The target is a peptidase A2 domain-containing protein.

Target sequence: MGTFRYPIVVYDPEGKNKREIQALVDTGATYTWIPRPILEDLGYRPSFKQRLRLADGNIIVRDGCEAVVEIDGARRTTVVIFGDPDSEALLGAVTLEQFSLAPDPVTKRLIPVEALLMGFLNRPS

Starting binder sequence: DEEVTPEEVERVFRLLREALRFMVEEQRRRGAPPERLEEFRRMMEEKIDRVRESGEGRRYAYFRRHLEGPPPSPRQRRRFALFLLALVRAQ

The two are predicted to dock like this:
Amino acid sequence: MGTFRYPIVVYDPEGKNKREIQALVDTGATYTWIPRPILEDLGYRPSFKQRLRLADGNIIVRDGCEAVVEIDGARRTTVVIFGDPDSEALLGAVTLEQFSLAPDPVTKRLIPVEALLMGFLNRPS
Amino acid sequence: DEEVTPEEVERVFRLLREALRFMVEEQRRRGAPPERLEEFRRMMEEKIDRVRESGEGRRYAYFRRHLEGPPPSPRQRRRFALFLLALVRAQ
């Protein structure tokens, strides 16, 4: 599956301070991951532990919280996992579903789910 | 931590097929060309079958399990199913 990076904005809980970051779009990841320093600098603290099943079947536990994220001007609160400090941010399936966005690997953009589905129907054979 | 059950996997495939039927019917009522709708439906059914044959339905069921705690509303269920259709379409 082709992957690409996409700009997202993470806001502090009050919506005042923000960080623009590039996140790797990864529908194989259930949740969005954001490096811990970014979340902590915005004032987020872990609020729960999340069990995650890895491809090898092993279960890991990571810190998580709900963070305010903006994609293409739309803002939603979404579950995020605290990633390792130098890790890459990942934009995961739960967040994409919340925003009703799907990856278009041809254009390397996120587009509305209905637009992706309707593209086939709107073109004459 | 439990593995998704076969029943959870089958529920995902029911959701996919129901959403496909719903979307095709909506587009038919809006005047989409019937030949294009049938072509789309056939393509999507083939892709859904490939997801079942590959075993990837387990990942979709796992994702559904983590999407919401209480039973979702009909609107939430449709949003989720359309999202999965889009992922299937993009493959």

However plausible they look, the structures and binding effects described here were computed, not measured.

## Trial 1: Ala90

With glycine in place of the binder's Ala90, predicted affinity fell. The alanine, in helix 4, had lightly touched the target's Pro103, Pro105 and Leu116, while glycine made no steady contact. Losing the methyl group may have cost some packing, and glycine also tends to loosen helices. The starting design remained the current lead, the best design so far and the basis for the next trial.

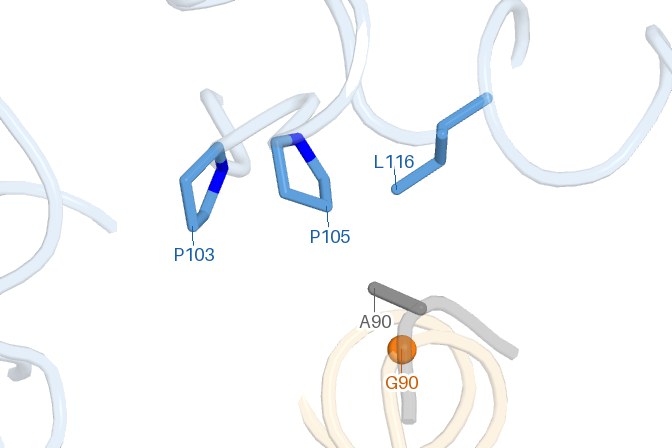
Glycine in place of Ala90 near target Pro103, Pro105 and Leu116, with the old side chain gray, the new one orange and target residues blue. Each close-up shows one of several predicted models, with close polar atoms joined by dashes; a bond that most other predictions lack is treated as absent in the text.

## Trial 2: Leu82 and Leu87

Methionine in place of Leu82 and isoleucine in place of Leu87, both in helix 4, lowered predicted affinity sharply. Met82 settled against target Val113 and Glu114, but Ile87 only grazed target Thr27, where leucine had packed. The binder's Arg59 also lost its hydrogen bond to that threonine's backbone. The disruption around Thr27 may have outweighed the new packing, though neither swap was tested alone.

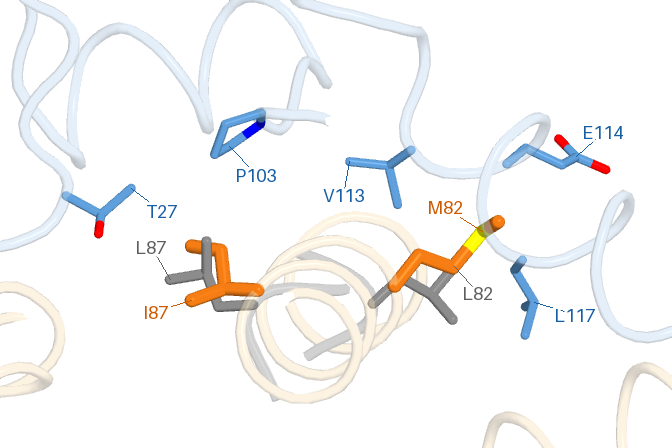
Methionine in place of Leu82 and isoleucine in place of Leu87, with target Thr27, Val113 and Glu114.

## Trial 3: Arg36 and Arg79

This trial put valine in place of Arg36 and leucine in place of Arg79, and predicted affinity fell steeply. From helix 2, Arg36 had hydrogen-bonded to the backbone of target Phe120 and Arg123. From helix 4, Arg79 had formed a salt bridge with target Glu97. Hydrocarbon side chains can do neither, but the variant could not be placed reliably on the target, so its contacts are unknown.

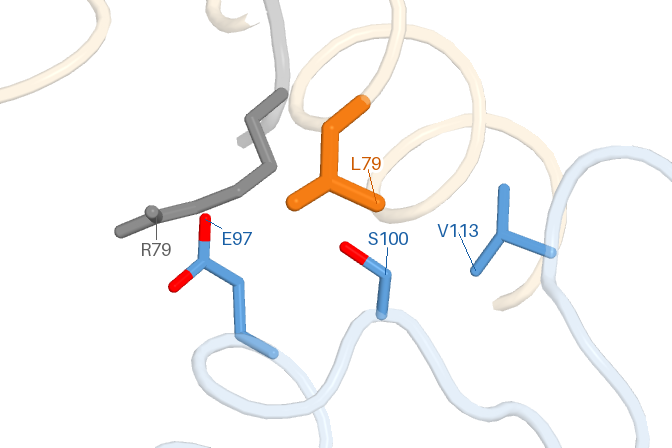
Leucine in place of Arg79, overlaid on the earlier design's pose, with target Glu97, Ser100 and Val113.

## Trial 4: Phe63 and Arg89

Isoleucine in place of Phe63, together with leucine in place of Arg89, raised predicted affinity. In helix 3, Ile63 kept the ring's contact with target Ala93 but not those with Val94 and Glu97. In helix 4, Leu89 lay against target Leu116 and Leu117, as arginine had. An uncharged side chain may suit that greasy patch better, although the credit cannot be divided. Both swaps entered the current lead.

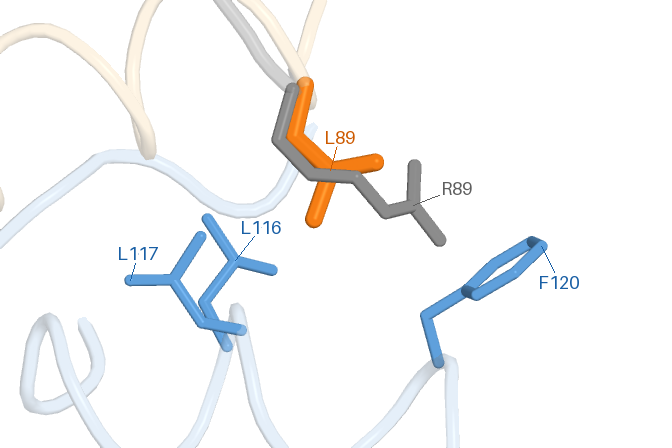
Leucine in place of Arg89, with target Leu116, Leu117 and Phe120.

## Trial 5: Phe40 and Ala86

Next came methionine in place of Phe40 and isoleucine in place of Ala86. Predicted affinity plunged. Phe40, in helix 2, had rested on target Phe120 and Leu121, and Ala86, in helix 4, on target Val113 and Leu117. Branched isoleucine may have been too bulky for alanine's spot, but with paired swaps and no trustworthy model of the complex, that is only a guess.

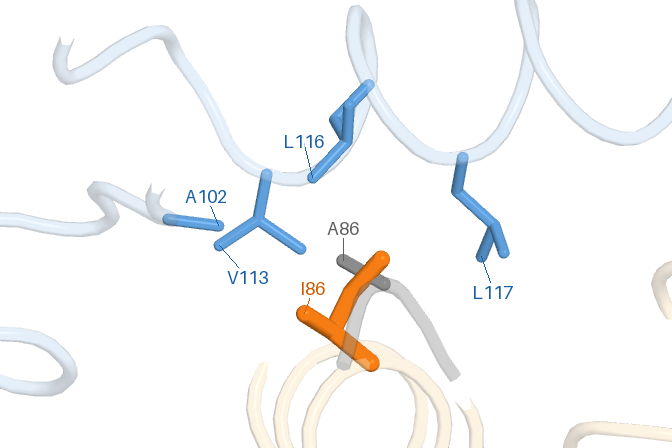
Isoleucine in place of Ala86, with target Ala102, Val113, Leu116 and Leu117.

## Trial 6: Arg36 and Gln76

With alanine in place of Arg36 and methionine in place of Gln76, predicted affinity dropped. Arginine's hydrogen bond to the backbone of target Phe120 disappeared, as did glutamine's light touch from helix 4 on target Glu97. Neither replacement made a lasting contact, and the binder's Tyr62 also let go of target Arg53. Any of these losses could have contributed.

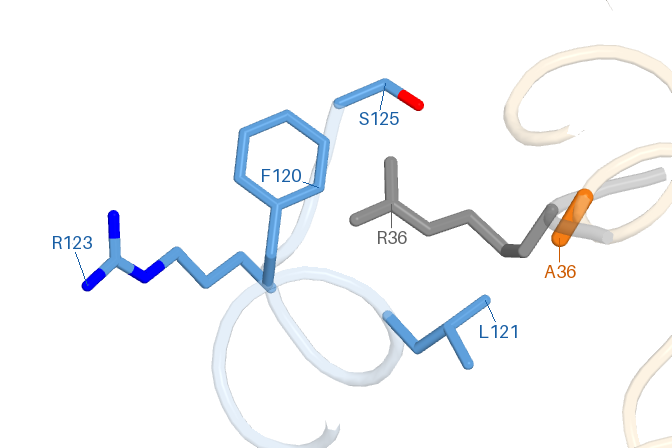
Alanine in place of Arg36, with target Phe120, Leu121 and Arg123.

## Trial 7: Leu85

Isoleucine in place of Leu85, in helix 4, reduced predicted affinity. Both isomers packed against target Leu117, so the local contact does not explain the fall. Elsewhere, binder Arg78 gained a salt bridge to target Glu114, while binder Tyr62 and His66 parted from target Arg53 and Thr30, respectively. Branching closer to the backbone may have shifted how the binder sat.

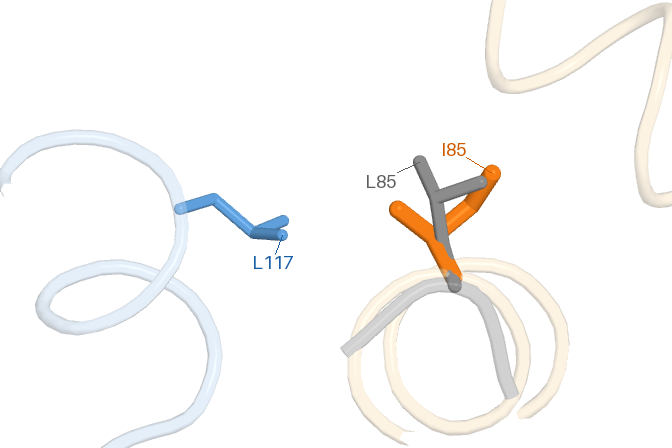
Isoleucine in place of Leu85, beside target Leu117.

## Trial 8: His66

Serine in place of His66 left predicted affinity about the same. The histidine, in helix 3, had leaned on target Thr30 and Tyr31 and hydrogen-bonded to the latter. Serine gave up Thr30 but kept both interactions with Tyr31, suggesting that a small polar group was enough. The current lead retained histidine.

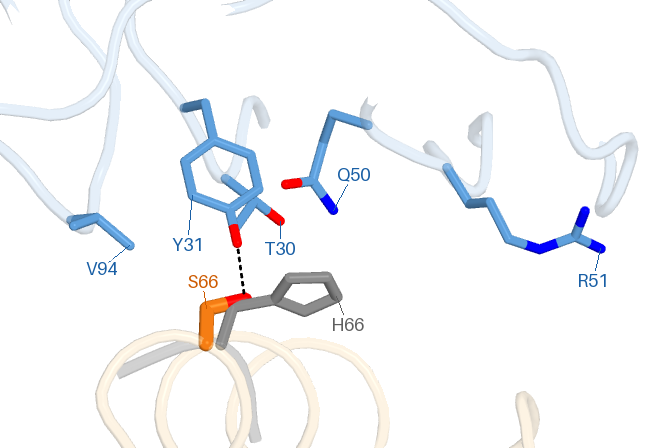
Serine in place of His66, with target Thr30 and Tyr31.

## Trial 9: Phe40

With valine in place of Phe40, predicted affinity hardly moved. Valine still reached target Phe120 and Leu121, and the binder's Met44 and Leu89 picked up contacts with Phe120. This hydrophobic patch apparently did not require an aromatic partner. The swap was not carried forward.

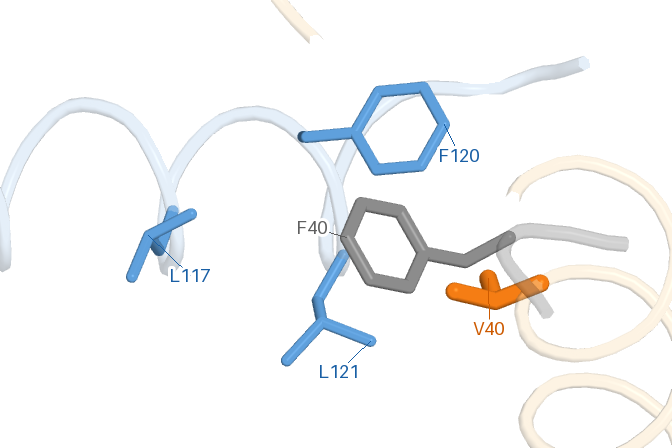
Valine in place of Phe40, with target Leu117, Phe120 and Leu121.

## Trial 10: Arg59 and Arg79

Serine in place of Arg59, paired with leucine in place of Arg79, brought a large fall in predicted affinity. From helix 3, Arg59 had reached the backbone of target Thr27 and lain against Gly28; the short serine did neither. Leu79 lost the salt bridge to target Glu97, and binder Phe80 lost its backbone hydrogen bond to the same glutamate. Removing these polar links probably hurt, though each swap's share is unknown.

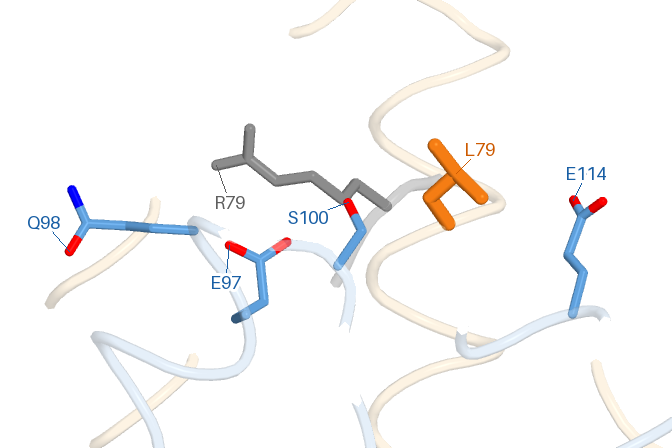
Leucine in place of Arg79, with target Glu97 and Glu114.

## Trial 11: Arg59 and Phe80

This variant had tyrosine in place of Arg59 and arginine in place of Phe80. Its predicted affinity fell. Tyrosine preserved the hydrogen bond to target Thr27's backbone. In helix 4, Arg80 still touched target Glu97, but without phenylalanine's backbone hydrogen bond. Binder Arg79 traded packing on Glu97 for a bond to its backbone, and binder Met43 left target Phe120. These mixed changes single out neither swap.

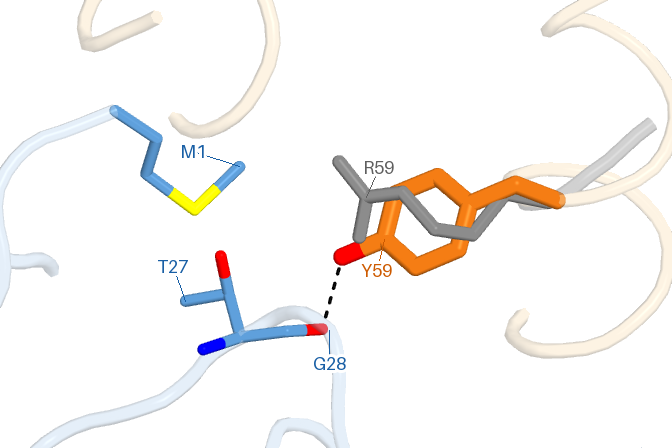
Tyrosine in place of Arg59, with target Met1, Thr27 and Gly28.

## Trial 12: Ala86

Leucine in place of Ala86 sent predicted affinity far down. Where alanine had met target Val113 and Leu117, leucine reached Ala102, Val113 and Leu116. Meanwhile, binder Tyr62 lost target Arg53, binder His66 lost target Thr30, and binder Arg58 came close to Arg53, another positive charge. The extra bulk probably pushed the binder out of its fit, with costs elsewhere in the interface.

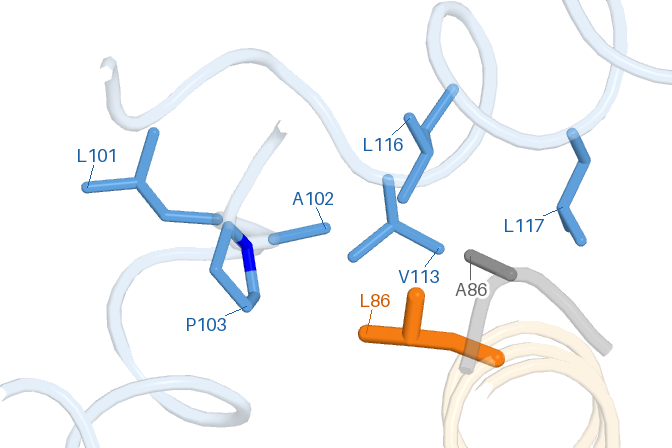
Leucine in place of Ala86, with target Ala102, Val113, Leu116 and Leu117.

## Trial 13: Met23

With isoleucine in place of Met23, in helix 1, predicted affinity rose. Methionine had contacted target Leu117, whereas isoleucine covered Met118 as well. The binder's Glu26 and Arg30 also closed against Met118, and its Gln27 hydrogen-bonded to that residue's backbone. The compact, branched side chain may have let the helix sit more snugly. Ile23 joined the current lead.

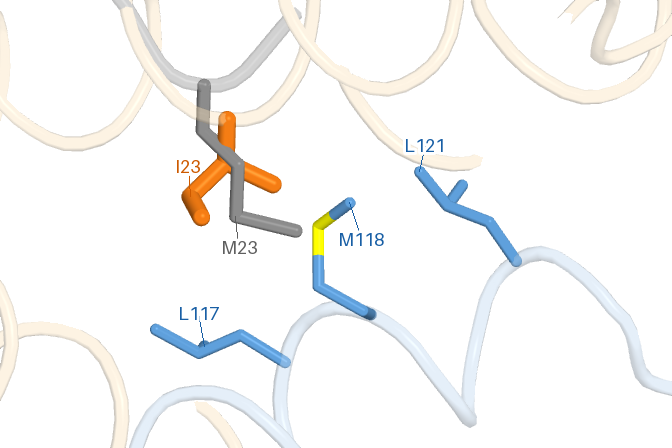
Isoleucine in place of Met23, with target Leu117, Met118 and Leu121.

## Trial 14: Arg36 and Phe40

Isoleucine in place of Arg36 and tryptophan in place of Phe40 made little difference to predicted affinity. Ile36 lost arginine's hydrogen bond to target Arg123's backbone, and Trp40 only skimmed target Phe120 and Leu121, where phenylalanine had packed. A new bond from binder Gln27 to target Leu117's backbone may have offset the losses. Neither swap was kept.

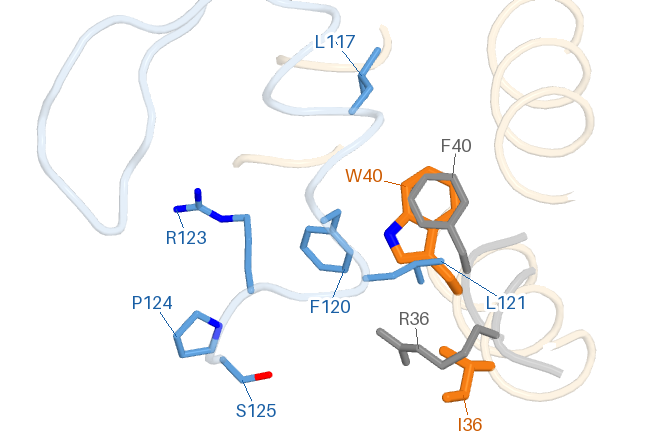
Isoleucine in place of Arg36 and tryptophan in place of Phe40, with target Phe120, Leu121 and Arg123.

## Trial 15: Ala86 and Gln91

Leucine in place of Ala86 was now combined with arginine in place of Gln91, and predicted affinity dropped sharply. Neither residue at the terminal position 91 held a contact. Leu86 added target Ala102 and Leu116 to alanine's partners, but binder Ile23, Glu26 and Gln27 lost interactions with target Met118, and binder Arg58 again approached target Arg53. Given trial 12, crowding at position 86 was the likely cause.

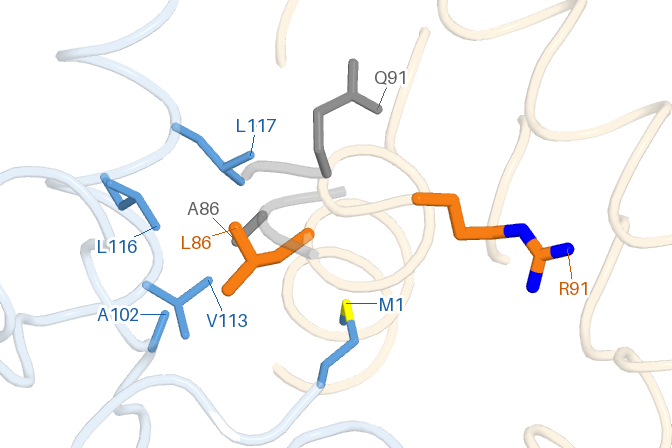
Leucine in place of Ala86 and arginine in place of Gln91, with target Ala102, Val113, Leu116 and Leu117.

## Trial 16: Ile23

With valine in place of Ile23, predicted affinity held roughly steady. Valine maintained the packing against target Leu117 and Met118, although binder Arg30 slipped off Met118. Both side chains branch next to the backbone, so that shape may matter more than isoleucine's extra carbon. Isoleucine stayed.

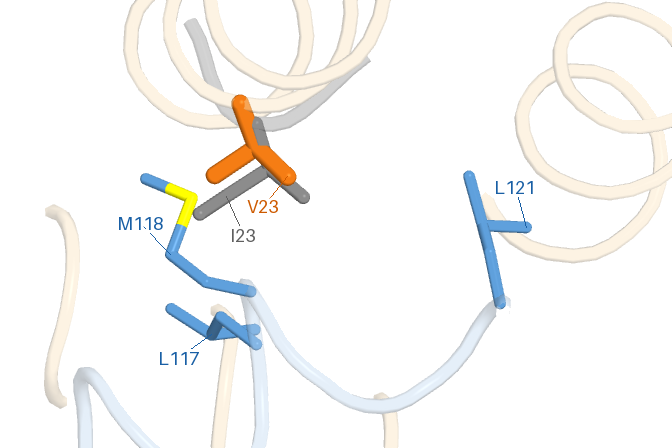
Valine in place of Ile23, with target Leu117, Met118 and Leu121.

## Trial 17: Glu68 and Leu89

This trial put proline in place of Glu68 and alanine in place of Leu89. Predicted affinity rose. In the loop after helix 3, glutamate had made no consistent contact, whereas proline rested on target Val94 and may have stiffened the loop. Ala89 kept target Phe120 but gave up Leu116 and Leu117, and helix 1 lost some contact with target Met118. Proline is a plausible source of the gain, but was not tested alone. Both swaps went into the current lead.

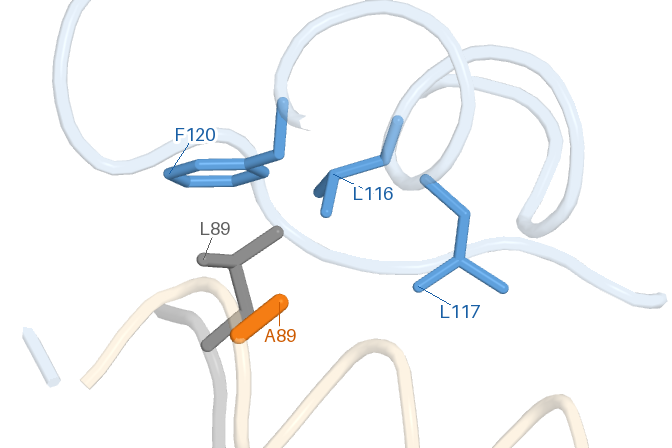
Alanine in place of Leu89, with target Leu116, Leu117 and Phe120.

## Trial 18: Glu3

Serine in place of Glu3 left predicted affinity essentially unchanged. Either residue, in the binder's opening loop, merely brushed target Arg53. The salt bridge to target Arg51 passed from binder Asp1 to Glu2, suggesting that these neighboring acids can cover for each other. The swap was not adopted.

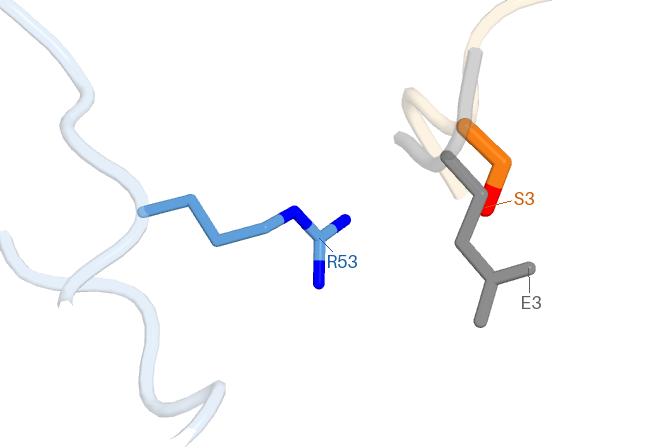
Serine in place of Glu3, beside target Arg53.

## What this target wants from a binder

The best design came from trial 17, with predicted affinity far above the start and a confidently modelled interface. It carried isoleucine in place of both Met23 and Phe63, proline in place of Glu68 and alanine in place of Arg89.

Final binder sequence: DEEVTPEEVERVFRLLREALRFIVEEQRRRGAPPERLEEFRRMMEEKIDRVRESGEGRRYAYIRRHLPGPPPSPRQRRRFALFLLALVAAQ

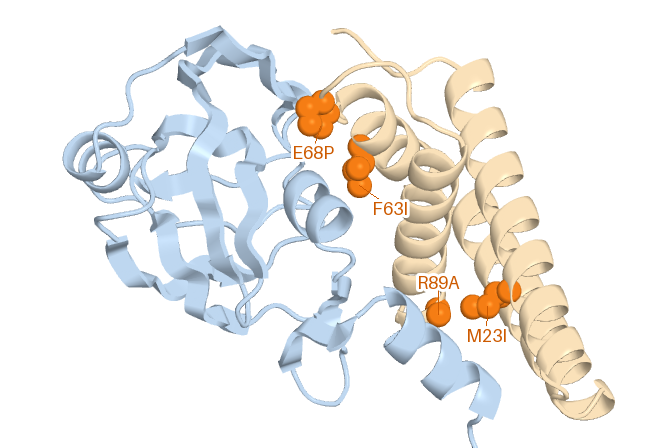
The whole final complex, with the target pale blue, the binder pale orange and side chains that differ from the start as orange spheres.

The predictions favor well-fitted hydrophobic side chains along two helical stretches of the target. Binder Ile63, Leu67, Pro68, Phe80 and Phe83 covered the stretch from target Ala93 to Glu97. Binder Ile23, Leu37, Phe40, Met43, Leu85, Ala86 and Ala89 covered the one from target Val113 to Leu121. Single swaps support isoleucine or valine at binder position 23, leucine at 85, and alanine at 86 and 90. The support for Ile63, Pro68 and Ala89 comes only from paired swaps.

The predictions also favor keeping the polar links from binder Arg79 and Phe80 to target Glu97, from binder Arg59 to target Thr27, and from binder Tyr62 to target Arg53, though none was tested in isolation. There was more freedom at binder positions 40 and 66, which accepted valine and serine while still reaching their main partners.

Above all, the predictions argue against bulk at position 86, and also against glycine at 90, isoleucine at 85 and, less certainly, removing the charge at 79. They favor side chains sized to keep the whole binder seated over ones that add local contacts while distant ones come apart.